# Designing a nanobody against ComR

The target is ComR, an HTH-type transcriptional repressor from Pseudomonadota. All structures and binding outcomes here are computed predictions, with nothing measured.

Target sequence: MPRKANITTQNLTDRALEHFWENGFHASSLDDLVKSTGATRHAIYGAFGGKKQMFLACFQRYQDLVVSPAFTQVEQPDATLEQVATYFEAQISRAEETGLPGPGCFVANSATEVAPHDTEVLAKVEEHNARLKLGFLNALRNETPAPHQLSAEELELLAGVLVVFTNGLWSTSRLTQDGDFLRASTRQFLETIRTRISAP

Starting nanobody, numbered sequentially rather than by an antibody scheme: QVQLVESGGGLVQPGGSLRLSCAASRSLREIGDTGWYRQAPGKERESVASHMIFGVLVYADSVKGRFTISRDNAKNTVYLQMNSLKPEDTAVYYCTTRFRGSSEYSWGQGTQVTVSS

Folding the sequences together gives this model.
Amino acid sequence: MPRKANITTQNLTDRALEHFWENGFHASSLDDLVKSTGATRHAIYGAFGGKKQMFLACFQRYQDLVVSPAFTQVEQPDATLEQVATYFEAQISRAEETGLPGPGCFVANSATEVAPHDTEVLAKVEEHNARLKLGFLNALRNETPAPHQLSAEELELLAGVLVVFTNGLWSTSRLTQDGDFLRASTRQFLETIRTRISAP
Amino acid sequence: QVQLVESGGGLVQPGGSLRLSCAASRSLREIGDTGWYRQAPGKERESVASHMIFGVLVYADSVKGRFTISRDNAKNTVYLQMNSLKPEDTAVYYCTTRFRGSSEYSWGQGTQVTVSS
Repeated sequence: MPRKANITTQNLTDRALEHFWENGFHASSLDDLVKSTGATRHAIYGAFGGKKQMFLACFQRYQDLVVSPAFTQVEQPDATLEQVATYFEAQISRAEETGLPGPGCFVANSATEVAPHDTEVLAKVEEHNARLKLGFLNALRNETPAPHQLSAEELELLAGVLVVFTNGLWSTSRLTQDGDFLRASTRQFLETIRTRISAP
Repeated sequence: QVQLVESGGGLVQPGGSLRLSCAASRSLREIGDTGWYRQAPGKERESVASHMIFGVLVYADSVKGRFTISRDNAKNTVYLQMNSLKPEDTAVYYCTTRFRGSSEYSWGQGTQVTVSS
């Protein structure tokens, strides 16, 4: 039985994403990545140029495999806070089904471990957070049309608060078995947001 | 350390269906990644489908839309539902698992799938 499988670059990147998501960047040696991906050192260098470039490639795969399937509902032109609530509920349920405590968010994990010390990783984290912020801003704008809508500046701040909450939620999901707590916290937070945007 | 036993292989006509099962000797809750590989005669082993962490599902282009990977944590079993089978799907199919935090994969003994008229 062969020890190593034939692997495409995309499959290699997906295996690397799983490895880095679970173990982090600095704690992962090239030998660890060879074992977990089934690829040779030569294949890794040929495909990416090294460990860091492989790690950077994982951010797009995370967007494709995890973020886009779940978040595009919030990015629809007519999305409201209803779609935001549905997004969080679905992701919390998925975390419960696959096991809590879970792996958290690959991007949020990288933001804490690597981004403060690496401008290329920071750029990837900022792209992700900007995507989330724009989706949340879209939903906030649609929730309360004029003349009762908050100012553009206030809505931008609230969208940013939603991004901070999202990262905090997934960081917390790495620590607890209590999915009901995650769900209740999210519901309470979104009700606070609804109250704020309804009381100008 | 984990024992994996595949079943459900056999001979089937083109267009037919089979469901492969992989029974694990430890809780699937402890498993970070599980998947199916196949090896046809004279070819290298290739990834078919993976059930990765957080429920991320990945499929080879050649099987996408026809095969579905799933798992039943209560039964410690991983499944591969294979529909619309083609002669080129003929291979030995292997179940694989990896525990969270480990780089080491466990492999089953394999089950033969033959798609022929």

The binder's CDR2 lies across several target helices. M52 rests on the target's D14 and E18, I53 on E18, W21, E22 and P103, and F54 on W21, V66, R94 and A95. The binder's D33 forms a salt bridge with target R15, while R98 in CDR3 pairs with target E18 and E22. Framework residues meet the target's N-terminal tail.

Each trial makes substitutions in the binder and is compared with the parent, the best design so far.

## CDR2 and its neighboring loops

Trial 1. What does G55A/R100K, in CDR2 and CDR3, do?

Result: The variant is predicted to bind more tightly and becomes the parent. G55 only grazes the target's R94 and T98, whereas alanine packs against R94 and E97, plausibly filling a small gap. K100 keeps arginine's hydrogen bond to the target's T98 backbone but leaves E22. Neither substitution can be credited alone.

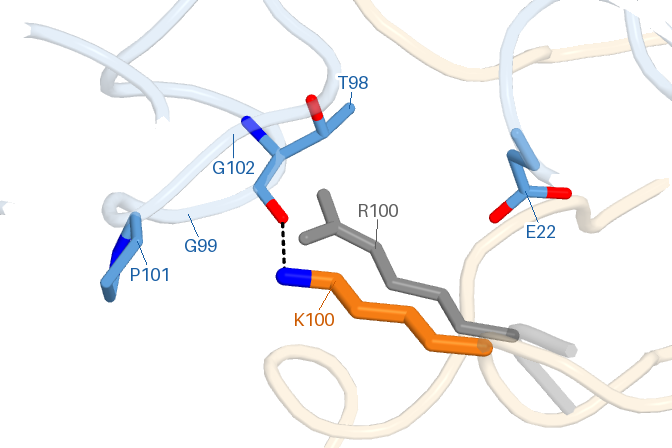
R100K near target E22, T98 and G99, with the old side chain gray, the new one orange and target residues blue. These views use one predicted model apiece and draw its polar contacts as dashes; a bond that most other predictions lack is treated as absent in the text.

Trial 2. How does R29K/I53G, in CDR1 and CDR2, fare?

Result: By the model, it is far less likely to bind. Glycine gives up isoleucine's packing on target W21, E22 and P103, and K29 loses arginine's faint touch on E96 and T98. The pose shifts, breaking the binder's salt bridge to R15. The space vacated by I53 is the likelier cause.

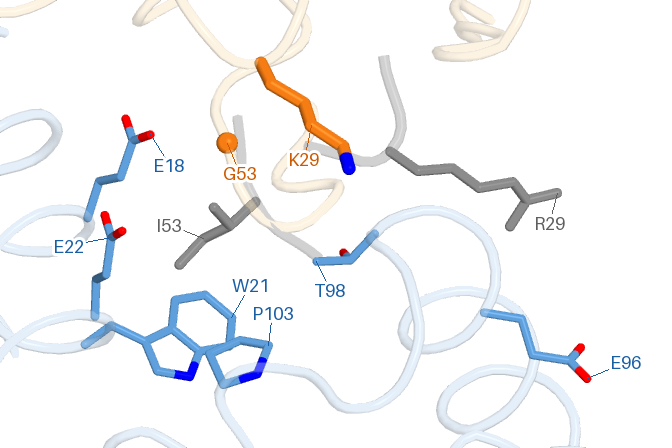
I53G and R29K with target E18, W21, E22, E96, T98 and P103.

Trial 3. What follows from I53V/F54Q, side by side in CDR2?

Result: Predicted binding is weaker. Valine preserves isoleucine's contacts, but glutamine loses the ring's packing on target V66, Q91 and R94, although the backbone hydrogen bonds survive. A polar amide probably suits this largely nonpolar surface poorly.

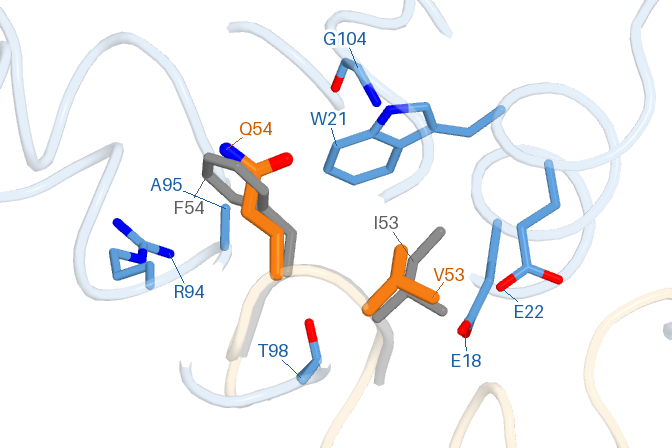
F54Q and I53V with target E18, W21, E22, R94 and A95.

## CDR3 and the flanks of the interface

Trial 4. What happens with R98K/Y105W, both in CDR3?

Result: This design is more likely to bind, by the model, and becomes the parent, carrying G55A/R100K with it. K98 retains the salt bridges to target E18 and E22. Tryptophan trades tyrosine's hydrogen bond to R15 for packing on M1 and R15, and hydrogen-bonds to the target's S36 backbone. The broader ring may explain the gain, though it is not tested alone.

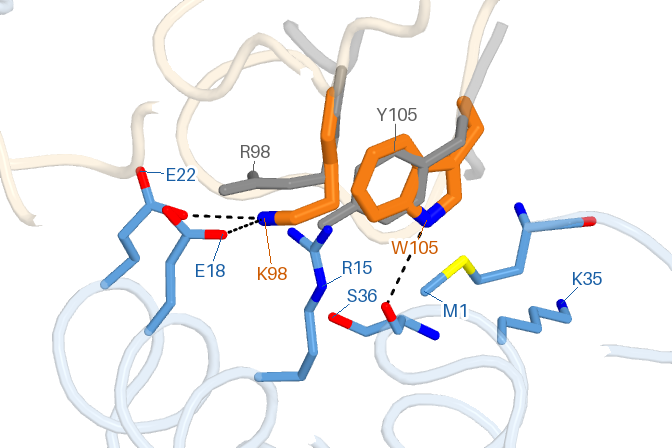
Y105W and R98K with target M1, R15, E18, E22 and S36.

Trial 5. How does R29S/I53L, in CDR1 and CDR2, compare?

Result: It is predicted to bind much more weakly. In this parent, R29 packs on target T98 and G99 and hydrogen-bonds to the E96 backbone, while the short serine hardly reaches that region. Leucine keeps isoleucine's partners, so any cost of its different branching is not evident from the contacts.

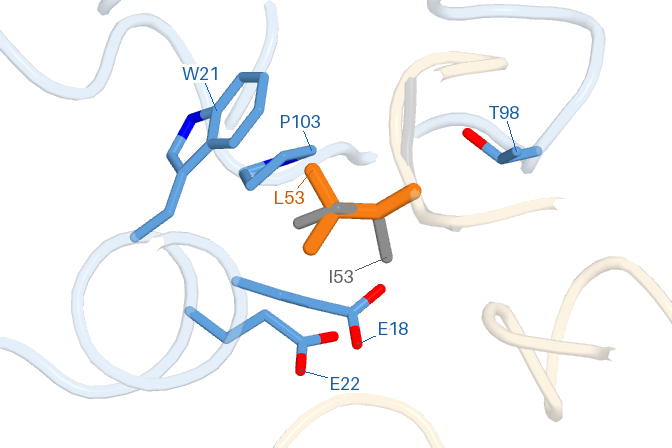
I53L with target E18, W21, E22 and P103.

Trial 6. What comes of V58M/W105M, in CDR2 and CDR3?

Result: The model rates it less likely to bind. Position 58 moves from target D14 and L65 to N11 and R15, and M105 holds none of tryptophan's contacts. A flexible chain appears to be a poor replacement for the flat ring and its hydrogen-bond donor, although V58M may contribute.

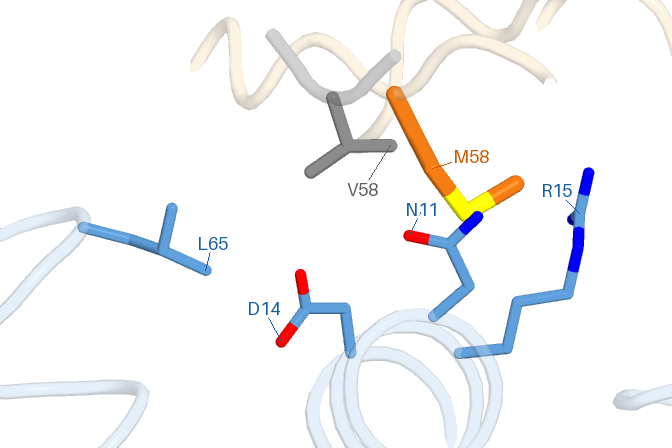
V58M with target N11, D14, R15 and L65.

Trial 7. What is the effect of R29Y/D33N, both in CDR1?

Result: Predicted binding is about the same, and the parent stays. Tyrosine keeps the packing on target T98 and G99 without the bond to E96. Asparagine gives up the salt bridge to R15, but replaces a like-charge encounter with E18 by a hydrogen bond. These gains and losses may cancel.

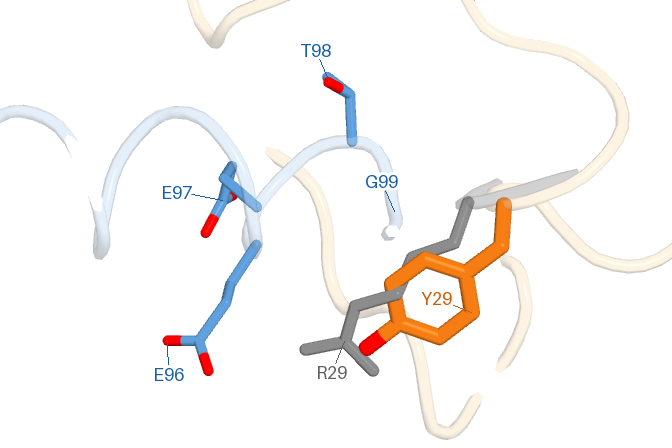
R29Y with target E96, T98 and G99.

Trial 8. Where does G32S/V58L, in CDR1 and CDR2, leave the design?

Result: It is about as likely to bind as the parent, by the model, and is not kept. Serine adds a hydrogen bond to target E22 where glycine has no stable contact, and leucine packs on D14 and L65 as valine does. The binder's M52 loses its packing on D14 and R15, perhaps offsetting the new bond.

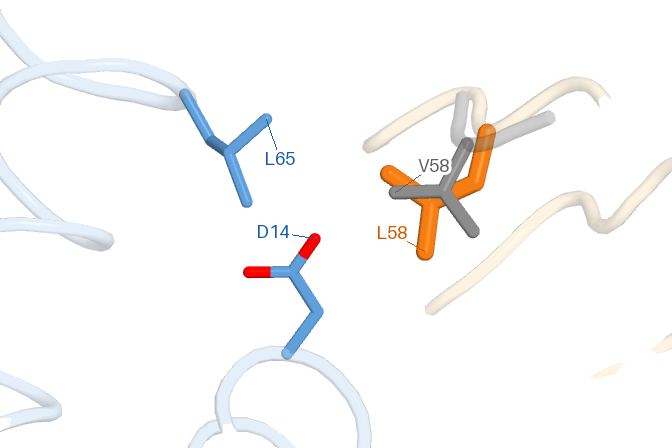
V58L with target D14 and L65.

Trial 9. What about G32S/F54M, in the same two loops?

Result: Predicted binding is essentially unchanged, so the parent remains. S32 again bonds to target E22. Methionine keeps phenylalanine's packing on W21, R94 and A95, loses V66 and Q91, and gains P103. Its pliable nonpolar chain seems able to stand in for the ring, at least alongside S32.

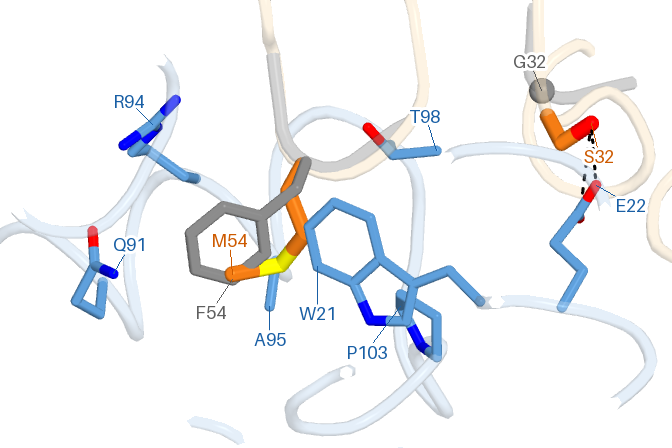
F54M and G32S with target W21, E22, R94, A95 and P103.

## CDR2 along the target helices

Trial 10. How does M52R/I53L, within CDR2, turn out?

Result: It is far less likely to bind, by the model, which finds no reliable placement for it. The parent's M52 lies against target D14, R15 and E18. Arginine could pair with the acids, but might crowd the site or repel R15. I53L, shared with trial 5, is also suspect.

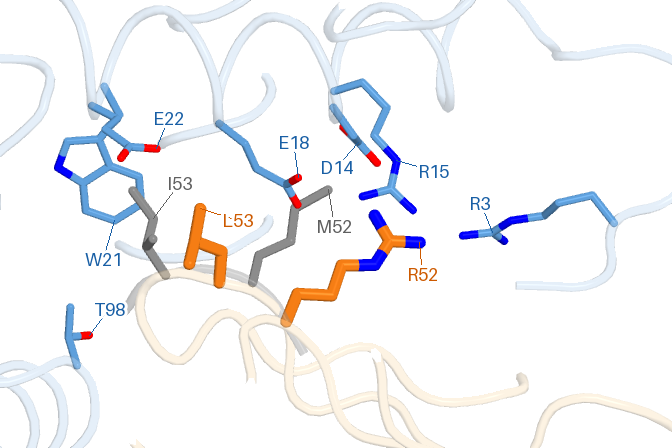
M52R and I53L with target D14, R15, E18, W21 and E22.

Trial 11. What does A55N/V58I, also within CDR2, bring?

Result: Much weaker binding is predicted. Asparagine swaps alanine's packing on target E97 for a hydrogen bond, and isoleucine keeps D14 but loses L65. The binder's N73 loses its bond to the E97 backbone, and K98 its salt bridge to E22. The larger side chains may disturb how the loop sits.

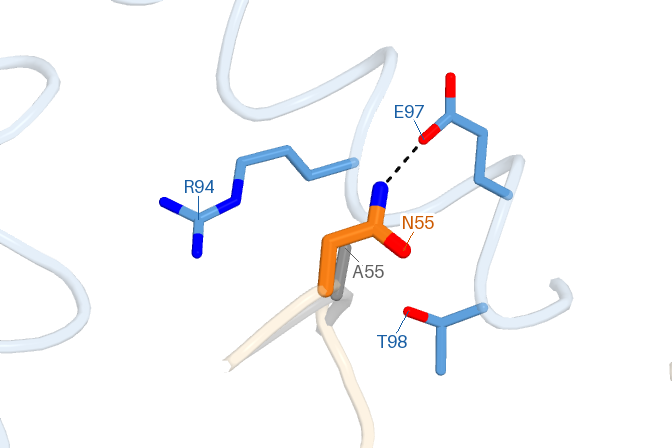
A55N with target R94, E97 and T98.

Trial 12. How does F54L/W105K, in CDR2 and CDR3, perform?

Result: The variant is predicted to bind far more weakly, and its position on the target is uncertain. It removes both the ring against target W21 and the ring against M1 and R15. Lysine would also bring a positive charge near R15. Either substitution could be responsible.

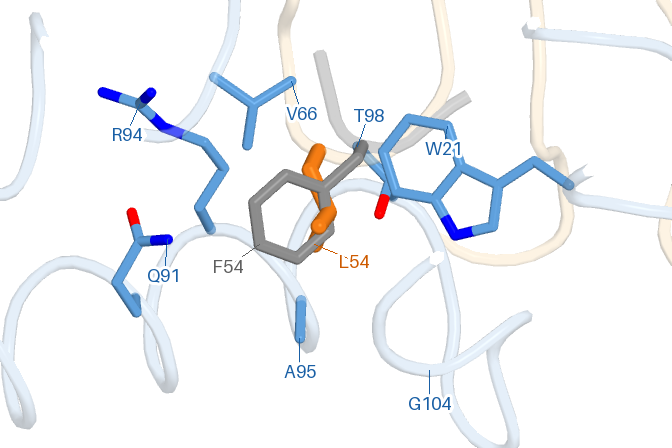
F54L with target W21, V66, Q91, R94 and A95.

Trial 13. What happens with A55G/S103D, in CDR2 and CDR3?

Result: By the model, binding is much less likely. Restoring glycine removes the packing on target E97. S103 packs on target K35 and S36 and hydrogen-bonds to the target's D32 backbone, whereas aspartate only brushes K35. A carboxylate cannot donate a hydrogen bond as serine can, and may be repelled by that nearby acid.

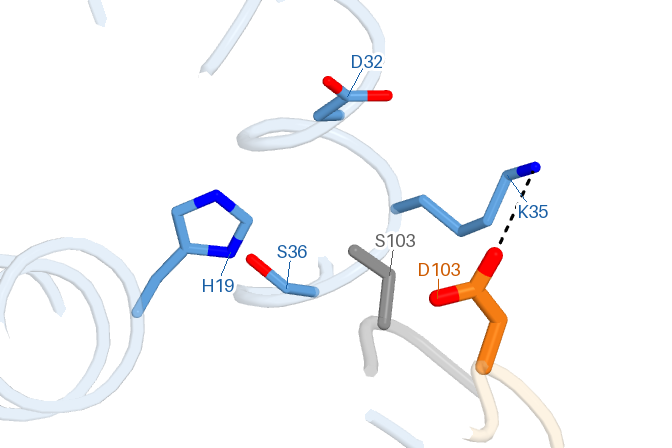
S103D with target H19, D32, K35 and S36.

Trial 14. What follows from F54I/V58I, both in CDR2?

Result: Predicted binding is far weaker, with no dependable docking arrangement. Isoleucine is nonpolar, but its short, branched shape may not reach across target W21, V66 and A95 as phenylalanine does. V58I, which loses target L65 in trial 11, could share the blame.

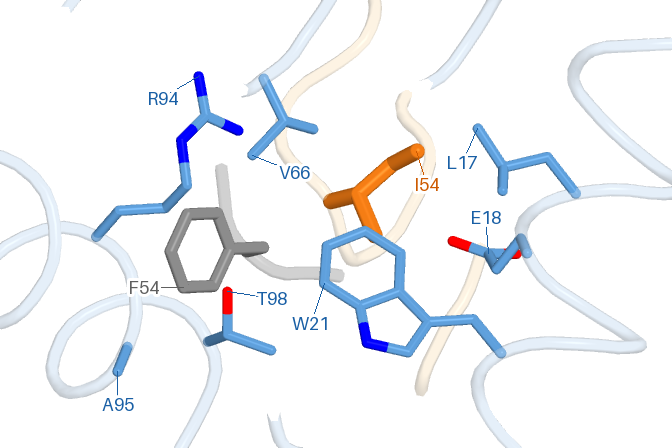
F54I with target W21, V66, R94 and A95.

Trial 15. How does M52N/G101K, in CDR2 and CDR3, fare?

Result: The model finds it far less likely to bind and cannot place it confidently. Asparagine probably lacks methionine's reach along target D14, R15 and E18. The parent's G101 bonds to target E22 through its backbone, an approach that a long side chain might obstruct.

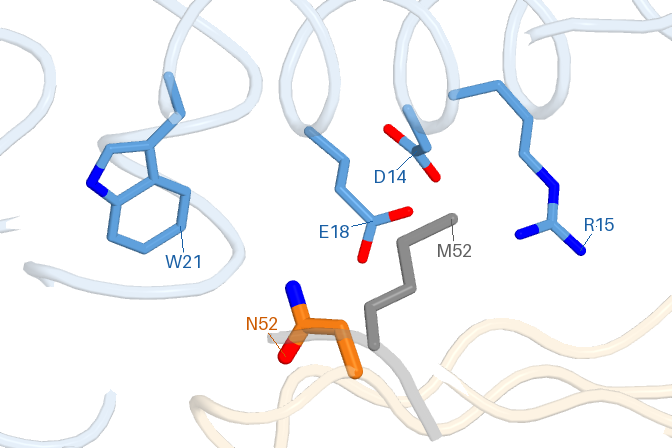
M52N with target D14, R15, E18 and W21, the variant laid onto the parent's pose.

Trial 16. What does I53T/Y59R, both in CDR2, do?

Result: It is predicted to bind more weakly. Threonine hydrogen-bonds to target E18 but loses isoleucine's packing. Where Y59 has no lasting contact, arginine bonds to target N11 and forms a salt bridge with D14, though it also nears the like-charged R61. The pose shifts, and the binder's D33 and S50 let go of R15. The new polar contacts apparently fail to compensate.

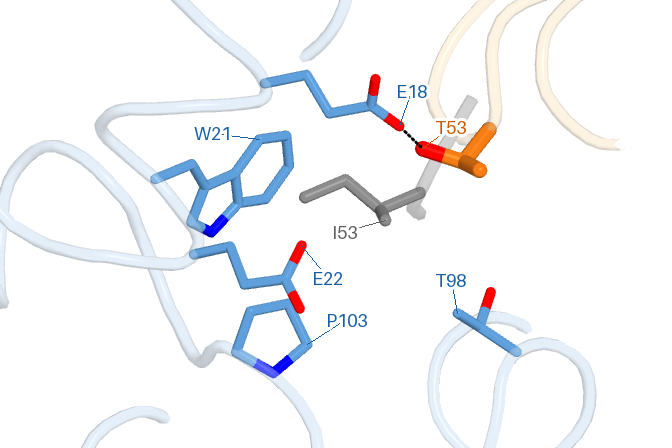
I53T with target E18, W21, E22 and P103.

## What ComR wants from a binder

The best design is that of trial 4, carrying G55A/R98K/R100K/Y105W. It is predicted to bind more tightly than the start, with a confidently modelled interface.

Final sequence: QVQLVESGGGLVQPGGSLRLSCAASRSLREIGDTGWYRQAPGKERESVASHMIFAVLVYADSVKGRFTISRDNAKNTVYLQMNSLKPEDTAVYYCTTKFKGSSEWSWGQGTQVTVSS

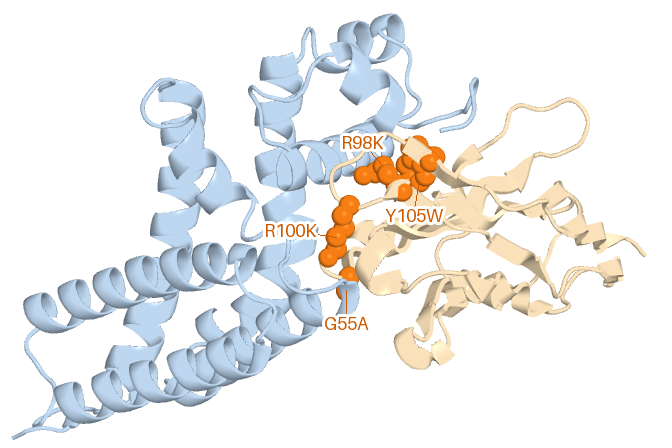
The whole final complex, with the target pale blue, the binder pale orange and side chains that differ from the start as orange spheres.

The predictions favor a nonpolar CDR2 centered on the target's W21: methionine at binder position 52, isoleucine at 53 and phenylalanine, or possibly methionine, at 54. Alanine at 55 fits against target E97, and valine or leucine at 58 against D14 and L65. In CDR3, they favor a positive charge at 98 facing target E18 and E22, serine at 103, and tryptophan at 105 against M1 and R15. A long or bulky residue at 29 covers target T98 and G99.

They disfavor polar replacements at 52 through 55, glycine at 53, an acid at 103 and loss of the ring at 105. Even the conservative I53L, F54L, F54I and V58I appear only in variants predicted to bind much more weakly. Because every trial pairs substitutions, these preferences are inferences, but together they suggest keeping the shape of the nonpolar core rather than trading its packing for new polar bonds.